# Mutating a minibinder against a DUF1694 protein

The target was the DUF1694 domain-containing protein from Floricoccus.

Target sequence: METNLKNRIDMAANGEHRFNPDEQRKYLNTFRERVILIITYDDCMKKEVLSSFDKILEDIQSKYDDITVKINGTLPDDISMAYVKKAKDHNAAVTIVAEPWESTVFGIIIHSSKAVNIEHCDIYDQYKDILTTRETIKKKKESLWKKIFG

Starting binder sequence: GPFTRVSLTIEKVGGKQRFRVTVERDLGASVAFEVRLTIDDSSSSRRVDDSDIDPNATEQSLDWTLADFAGLADVDDDADVFPRIRPLPPRRRR

Predicted complex (target, then binder):
Amino acid sequence: METNLKNRIDMAANGEHRFNPDEQRKYLNTFRERVILIITYDDCMKKEVLSSFDKILEDIQSKYDDITVKINGTLPDDISMAYVKKAKDHNAAVTIVAEPWESTVFGIIIHSSKAVNIEHCDIYDQYKDILTTRETIKKKKESLWKKIFG
Amino acid sequence: GPFTRVSLTIEKVGGKQRFRVTVERDLGASVAFEVRLTIDDSSSSRRVDDSDIDPNATEQSLDWTLADFAGLADVDDDADVFPRIRPLPPRRRR
Repeated sequence: METNLKNRIDMAANGEHRFNPDEQRKYLNTFRERVILIITYDDCMKKEVLSSFDKILEDIQSKYDDITVKINGTLPDDISMAYVKKAKDHNAAVTIVAEPWESTVFGIIIHSSKAVNIEHCDIYDQYKDILTTRETIKKKKESLWKKIFG
Repeated sequence: GPFTRVSLTIEKVGGKQRFRVTVERDLGASVAFEVRLTIDDSSSSRRVDDSDIDPNATEQSLDWTLADFAGLADVDDDADVFPRIRPLPPRRRR
């Protein structure tokens, strides 16, 4: 286990993205060191992720230049459409990746043109507070509404 | 083993939408994809295959605008365009 993983890491560390094409295909044809945010295929379907995406993208754009939103080309059309439109509205580059590699679990990757070396890229690791706060505010508004008009 | 990567990037260049299709591949790997643009209830597509790619190139980009898709030349440059890329089966010879 350690020997095989180390060999793959060593090949990727040379900075040539073509040395380890299976790893790049996992990350929607993106060098791992350039990845800022990952949203899994299943998490792309969640309402709190879709509704929070605008704020998250704005926050990323305030911290990094040359932002690209890469979208797995196998996502359902209505989901893909929504994320493409949001990315375009924020003037981020949008790339649709036709990826035949069936093992990828990622639906959306946001990356820079430069290495950023972010260790924990999952949306729930980086933006837990935004995702939790939106749910809490929505529930509070619904509860307050019931108390007033109930 | 041999690989092929196809992607489509939407950018604004000089205030107009550009659809850059990038093909990366090992030499000898087959290329067959359909690029489809959908705008409201209209759509148009173009095929990309080995005949469109320099046989000695491992990376090549095709730069398209709406005018390069049949029936979309009169659509506003700022239209909300939904692109899709679909792999196609390799061509077979008999």

Nothing here was measured in the lab: all structures and outcomes are computational predictions.

## The sixth and first strands

The binder carrying Phe82→Arg was predicted to bind far less well than the starting design, which remained the running best. In the binder's sixth strand, Phe82 had rested against the target's Asp77, Ser80, Met81 and Val84, a largely helical surface. With arginine, the binder could not be placed reliably on the target. The starting interface probably depended on that aromatic ring.

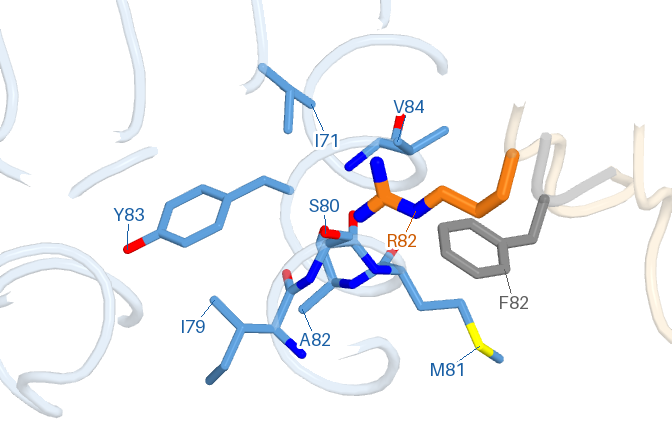
Phe82→Arg laid onto the earlier pose near the target's Ser80, Met81 and Val84, with the old side chain gray, the new one orange and target residues blue. The close-ups each come from a single predicted structure, whose polar contacts are dashed; some don't hold up in repeat predictions, and the text doesn't count them.

Thr4→Val with Ser7→Glu was expected to come out far ahead, and this mutant became the running best. Both positions lay in the binder's first strand. Thr4 had lacked a steady partner, whereas valine made a nonpolar contact with the target's Pro100. Glu7 kept serine's contact with the target's Val97, and its longer side chain also lay along Thr95 and hydrogen-bonded to Asn29. The binder's Pro2, Phe3 and Arg5 gained contacts with the target's Trp101, Glu99 and Val97, respectively. The whole N-terminal stretch seemed better seated, though neither mutation could be credited alone.

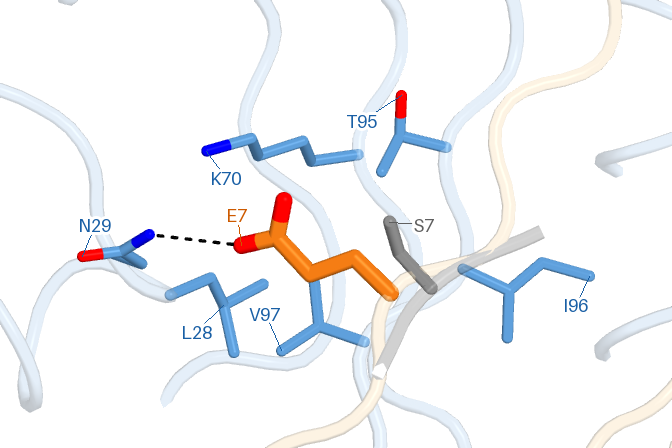
Ser7→Glu, with the target's Asn29, Lys70, Thr95 and Val97.

In the computational screen, Pro83→Gly weakened predicted binding and was dropped. The ring of Pro83, in the sixth strand, had sat against the target's Ile96, which glycine only grazed. The binder's Glu7 gained a salt bridge to the target's Lys70, but its Pro2 and Phe3 lost hold of the target's Trp101 and Glu99. Glycine removes both nonpolar surface and backbone rigidity, and either loss could have mattered.

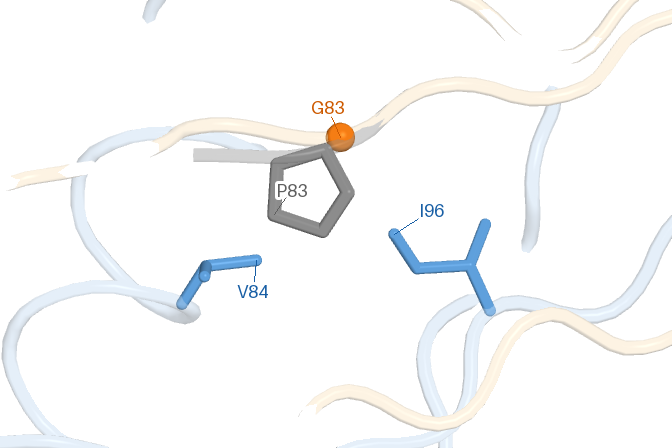
Pro83→Gly, with the target's Val84 and Ile96.

Phe82→Arg, now made alongside Val4 and Glu7, was predicted to outperform the running best and was carried forward. In this background Phe82 had touched the target's Met81 and Lys85, while arginine kept only Met81, which its aliphatic stem could suit. These contacts did not explain the gain. Perhaps the improved first strand had made the ring dispensable. The same mutation had been very damaging in the starting design, so its effect depended on the rest of the binder.

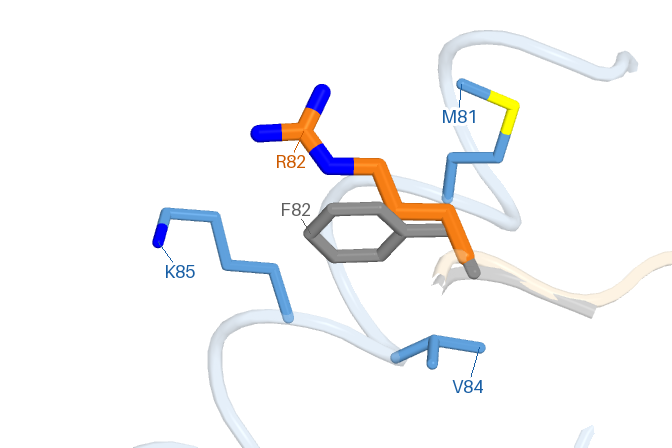
Phe82→Arg, with the target's Met81, Val84 and Lys85.

## The target's loop around Pro100

Pro87→Phe was expected to come out ahead as well, giving a new running best. In the binder's sixth strand, Pro87 had reached only the target's Pro100, whereas phenylalanine spread across Ala98, Glu99 and Pro100. Aromatic rings sit well against proline, and the broader coverage probably accounted for the gain. It came despite lost packing between the binder's Phe3, Ile10 and Phe33 and the target's Glu99, Val94 and Ala98, respectively.

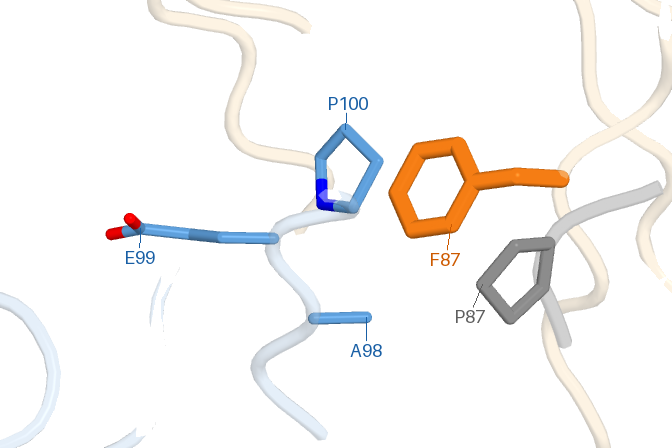
Pro87→Phe, with the target's Ala98, Glu99 and Pro100.

The screen predicted that Phe3→Leu with Phe87→Val would weaken binding greatly, and the pair was discarded. Phe3, in the binder's N-terminal loop, had leaned on the target's Arg25, but leucine found no lasting partner. Val87 retained only the target's Glu99. The binder shifted, making new contacts through Pro2, Val6 and Glu7, while its Val4 left the target's Pro100 and its Arg5 lost the hydrogen bond to Asn29 and the contact with Val97. Shrinking residue 87 was a plausible cause, although the two mutations were not separated.

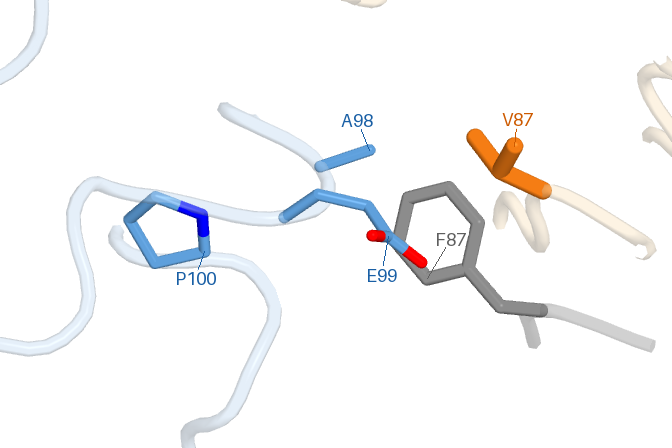
Phe87→Val, with the target's Ala98, Glu99 and Pro100.

## Around the target's Ile96

The mutant carrying Leu8→Ile was predicted to match the running best, which was retained. Either residue in the binder's first strand made a backbone hydrogen bond to the target's Ile96, as occurs when strands pair into a sheet. Such bonds do not use the side chain, which may explain why a similar-sized replacement was tolerated. The binder's Ile85 lost contact with the target's Ile96 at no evident cost.

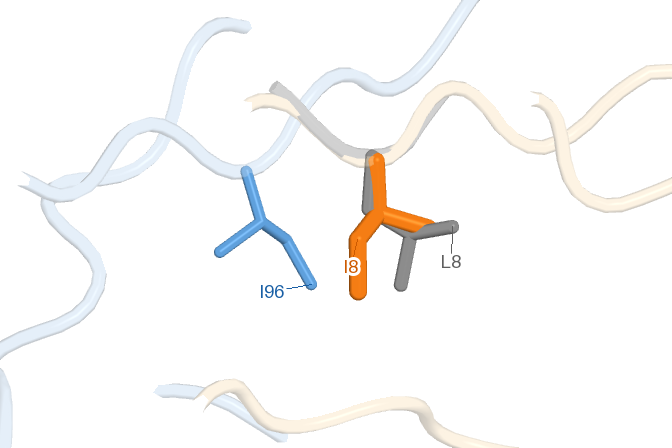
Leu8→Ile, with the target's Ile96.

Val81→Ile was likewise expected to come out level, and it was not kept. Val81, in a binder loop just before the sixth strand, had only brushed the target's Val84 and Lys88, and isoleucine made no consistent contact. The position seemed too peripheral for one extra carbon to matter.

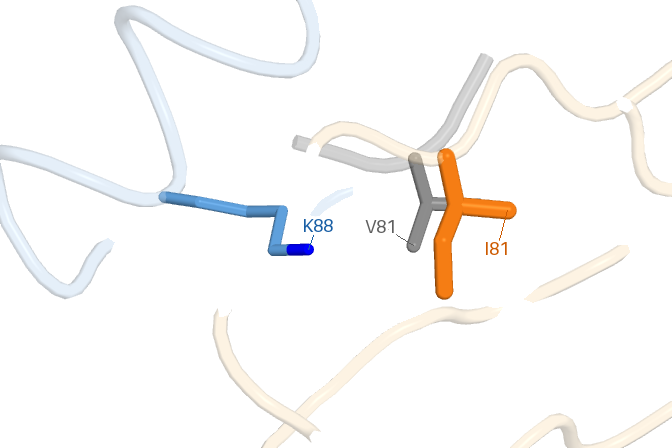
Val81→Ile, with the target's Lys88.

In the screen, Pro83→Trp sharply weakened predicted binding and was rejected. Tryptophan kept proline's contact with the target's Ile96 and added Ser80 and Val84. However, its binder neighbors Arg84 and Ile85 stopped packing against the target's Asp77 and Ile96, respectively. The bulky ring may have wedged the sixth strand away. Together with the glycine mutant, this suggested a site suited to a compact, rigid residue.

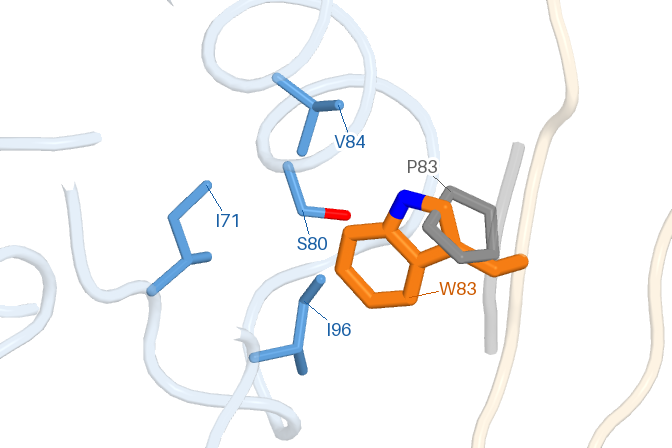
Pro83→Trp, with the target's Ile71, Ser80, Val84 and Ile96.

## Near the target's Asn29 and Met81

The binder carrying Glu24→His and Arg82→Phe was predicted to underperform the running best and was set aside. In the binder's second strand, histidine turned a glancing contact with the target's Asn29 into a hydrogen bond, and the binder's Glu7 also settled against Asn29. Phe82 touched the target's Asp77 and Ser80 as well as Met81. These added contacts did not explain the decline. It agreed with the earlier preference for Arg82 once Val4 and Glu7 were present, but His24 could also have contributed.

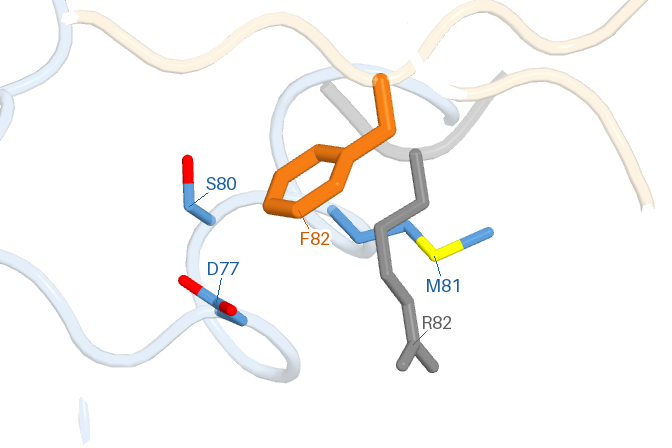
Arg82→Phe, with the target's Asp77, Ser80 and Met81.

Glu7→Thr with Ser42→Val was expected to fall behind, so neither was adopted. Threonine still lay against the target's Thr95 and Val97 but, being shorter than glutamate, lost the hydrogen bond to Asn29. Residue 42, in the binder's fourth strand, had no steady target contact in either form. The missing bond was the likelier cause, although an indirect effect of Val42 could not be excluded.

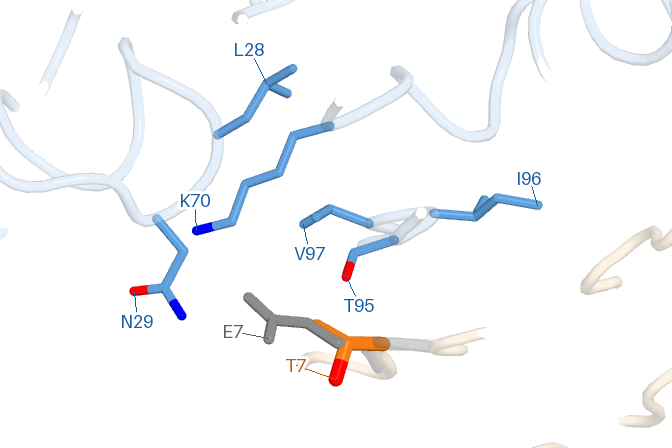
Glu7→Thr, with the target's Asn29, Thr95 and Val97.

## Along the target's Arg25 and Val94 to Trp101

The screen predicted little change in binding from Phe3→Met, and the running best stood. The ring of the binder's Phe3 had rested on the target's Arg25, which methionine hardly reached. Aromatic rings often pair favorably with arginine, but this particular contact appeared to contribute little.

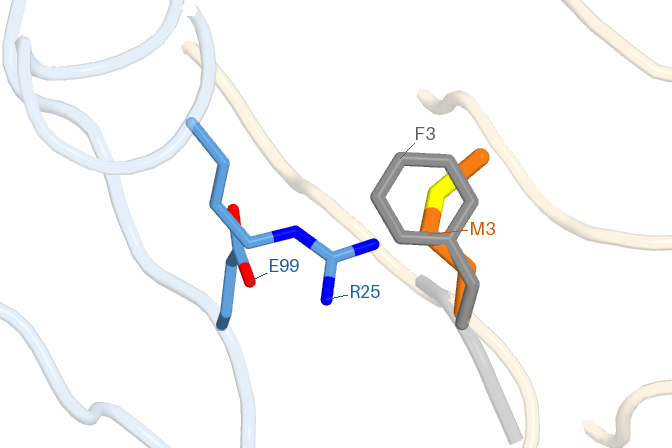
Phe3→Met, with the target's Arg25 and Glu99.

The mutant carrying Phe87→His was predicted to bind far less well than the running best and went no further. Histidine held the target's Pro100 but gave up Ala98 and Glu99. The binder's Glu7 gained packing against the target's Asn29, while its Pro2, Val4 and Arg5 lost theirs against Trp101, Pro100 and Val97, respectively. A smaller, more polar ring was apparently a poor substitute. As the Val87 mutant had also suggested, Phe87 may have helped hold the neighboring first strand in place.

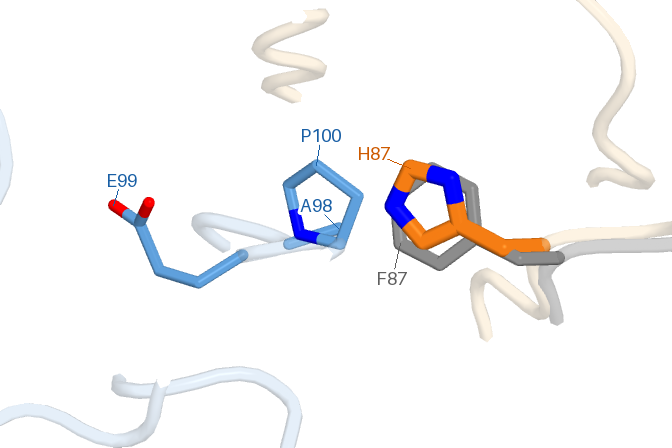
Phe87→His, with the target's Ala98, Glu99 and Pro100.

Thr9→Phe was expected to finish level with the running best and was not carried forward. In the binder's first strand, it exchanged a hydrogen bond to the target's Thr95 for nonpolar contact with the same residue. The binder's Ile10 also gained packing against the target's Val94 and Ile96. The new contacts may have roughly repaid the lost bond.

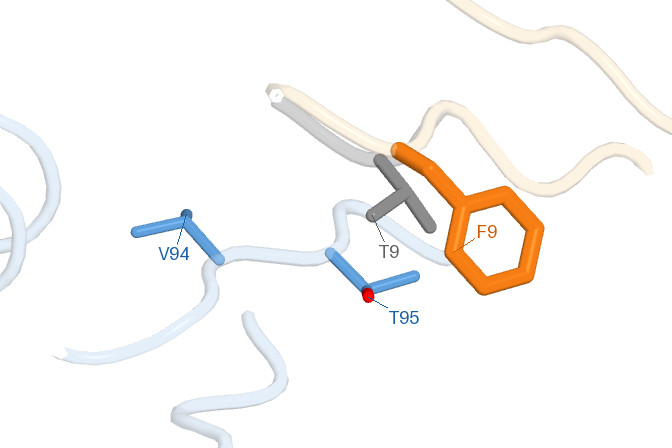
Thr9→Phe, with the target's Val94 and Thr95.

## The N-terminal stretch and the charged contacts

In the screen, Pro2→Glu with Phe3→Ile weakened predicted binding, and the pair was dropped. The binder's Pro2 had nestled against the target's Trp101 and made a backbone hydrogen bond to it, whereas glutamate only skimmed it. Ile3 left the target's Arg25 and lightly touched Arg18. Elsewhere, the binder's Asp80 met the target's Met81, and its Arg84 hydrogen-bonded to the backbone of Gly73. Since position 3 had tolerated methionine, losing the proline–tryptophan pairing was the more probable cause, though it was not tested alone.

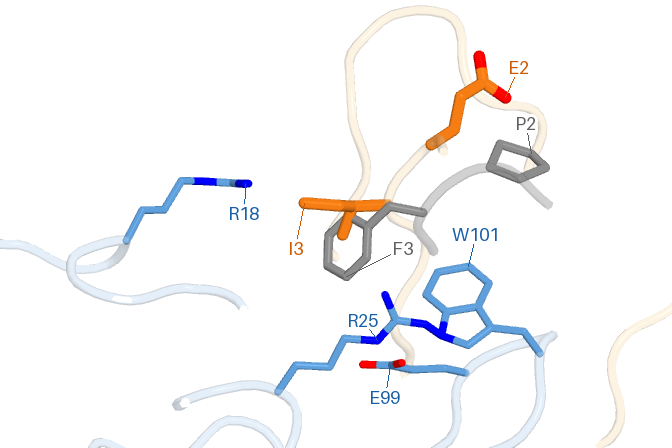
Pro2→Glu and Phe3→Ile, with the target's Arg18, Arg25, Glu99 and Trp101.

The binder carrying Arg84→Lys was predicted to match the running best, so arginine stayed. Both side chains reached from the sixth strand to lie against the target's Asp77 and form a salt bridge with it. A long, positively charged residue seemed sufficient here.

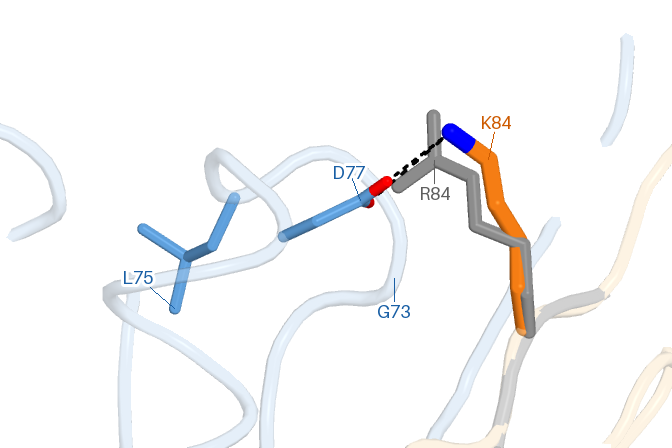
Arg84→Lys, with the target's Gly73, Leu75 and Asp77.

Arg5→Asp with Leu8→Trp was expected to come out far behind and was discarded. The binder's Arg5 had lain across the target's Asn29, Val97 and Glu99, hydrogen-bonding to Asn29 and forming a salt bridge with Glu99, despite the like charge of the target's Arg25 nearby. The mutant had no reliable bound arrangement, so its contacts could not be read. Aspartate may have been repelled by Glu99, or tryptophan may have crowded the strand pairing between the binder's residue 8 and the target's Ile96.

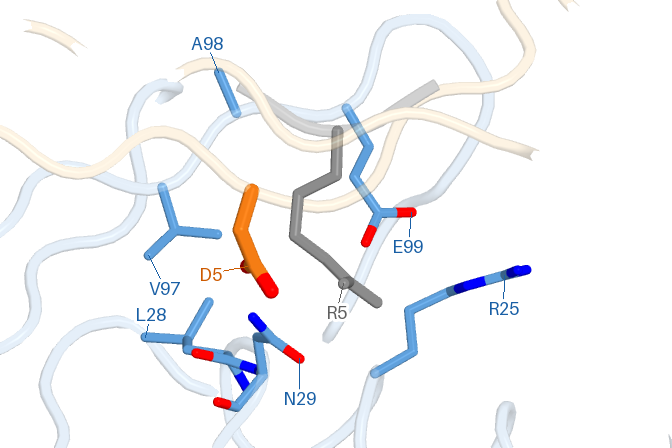
Arg5→Asp laid onto the earlier pose, with the target's Arg25, Asn29, Val97 and Glu99.

The screen predicted weaker binding for Gly1→Met with Phe3→Trp, leaving the running best unchanged. The binder's Gly1 had just reached the target's Trp101, while methionine made no stable contact. Trp3 rested on the target's Arg25 as phenylalanine had, but the binder's Pro2 lost its packing against Trp101. Either larger neighbor could have displaced the proline.

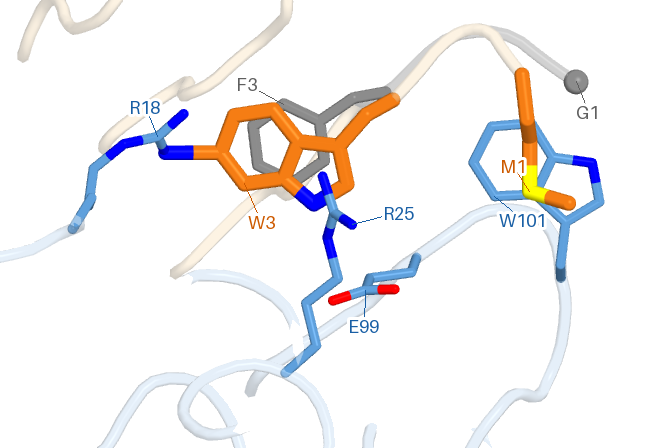
Gly1→Met and Phe3→Trp, with the target's Arg18, Arg25, Glu99 and Trp101.

## What the target wanted from a binder

The best design overall combined Thr4→Val, Ser7→Glu, Phe82→Arg and Pro87→Phe. It was predicted to bind far better than the starting design, with a confidently modelled interface.

Final binder sequence: GPFVRVELTIEKVGGKQRFRVTVERDLGASVAFEVRLTIDDSSSSRRVDDSDIDPNATEQSLDWTLADFAGLADVDDDADVRPRIRFLPPRRRR

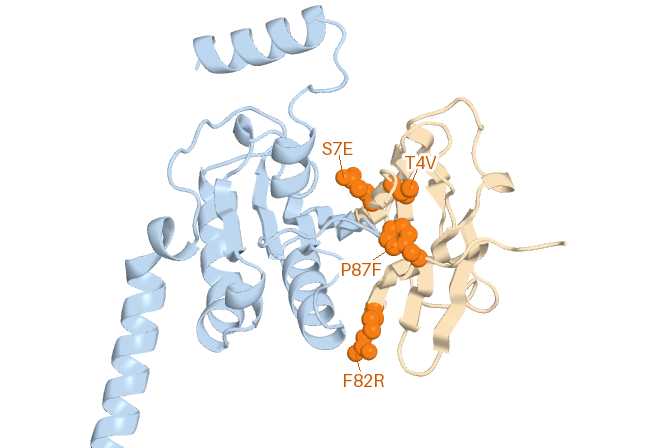
The whole final complex, with the target pale blue, the binder pale orange and the side chains that differ from the start as orange spheres.

The predictions favored a binder whose first strand paired with the target's, with backbone hydrogen bonds from the binder's Val6, Leu8 and Ile10 to the target's Ala98, Ile96 and Val94. Around that pairing, they favored proline at binder position 2 against the target's Trp101, nonpolar valine at 4 against Pro100, arginine at 5 toward Glu99, and a long hydrogen-bonding residue at 7 that could reach Asn29. The evidence for these side chains came largely from paired mutations, so their individual importance remained uncertain.

In the sixth strand, the clearest predicted preferences were phenylalanine at 87, covering the target's Ala98 to Pro100, and compact proline at 83, against Ile96. Either arginine or lysine served at 84, opposite the target's Asp77. Arginine was favored at 82 only after Val4 and Glu7 were in place. The binder's Gln17 and Asp80 kept polar links to the target's Lys88 and Lys85 but were never varied, while positions 3, 8, 9 and 81 each tolerated the single substitution tried there.

The predictions argued against glycine or tryptophan at 83, smaller or more polar residues at 87, and combining an acid at 5 with bulk at 8. They also disfavored changes that pulled the binder's N-terminal stretch off the target's Pro100 and Trp101, even when new contacts appeared elsewhere.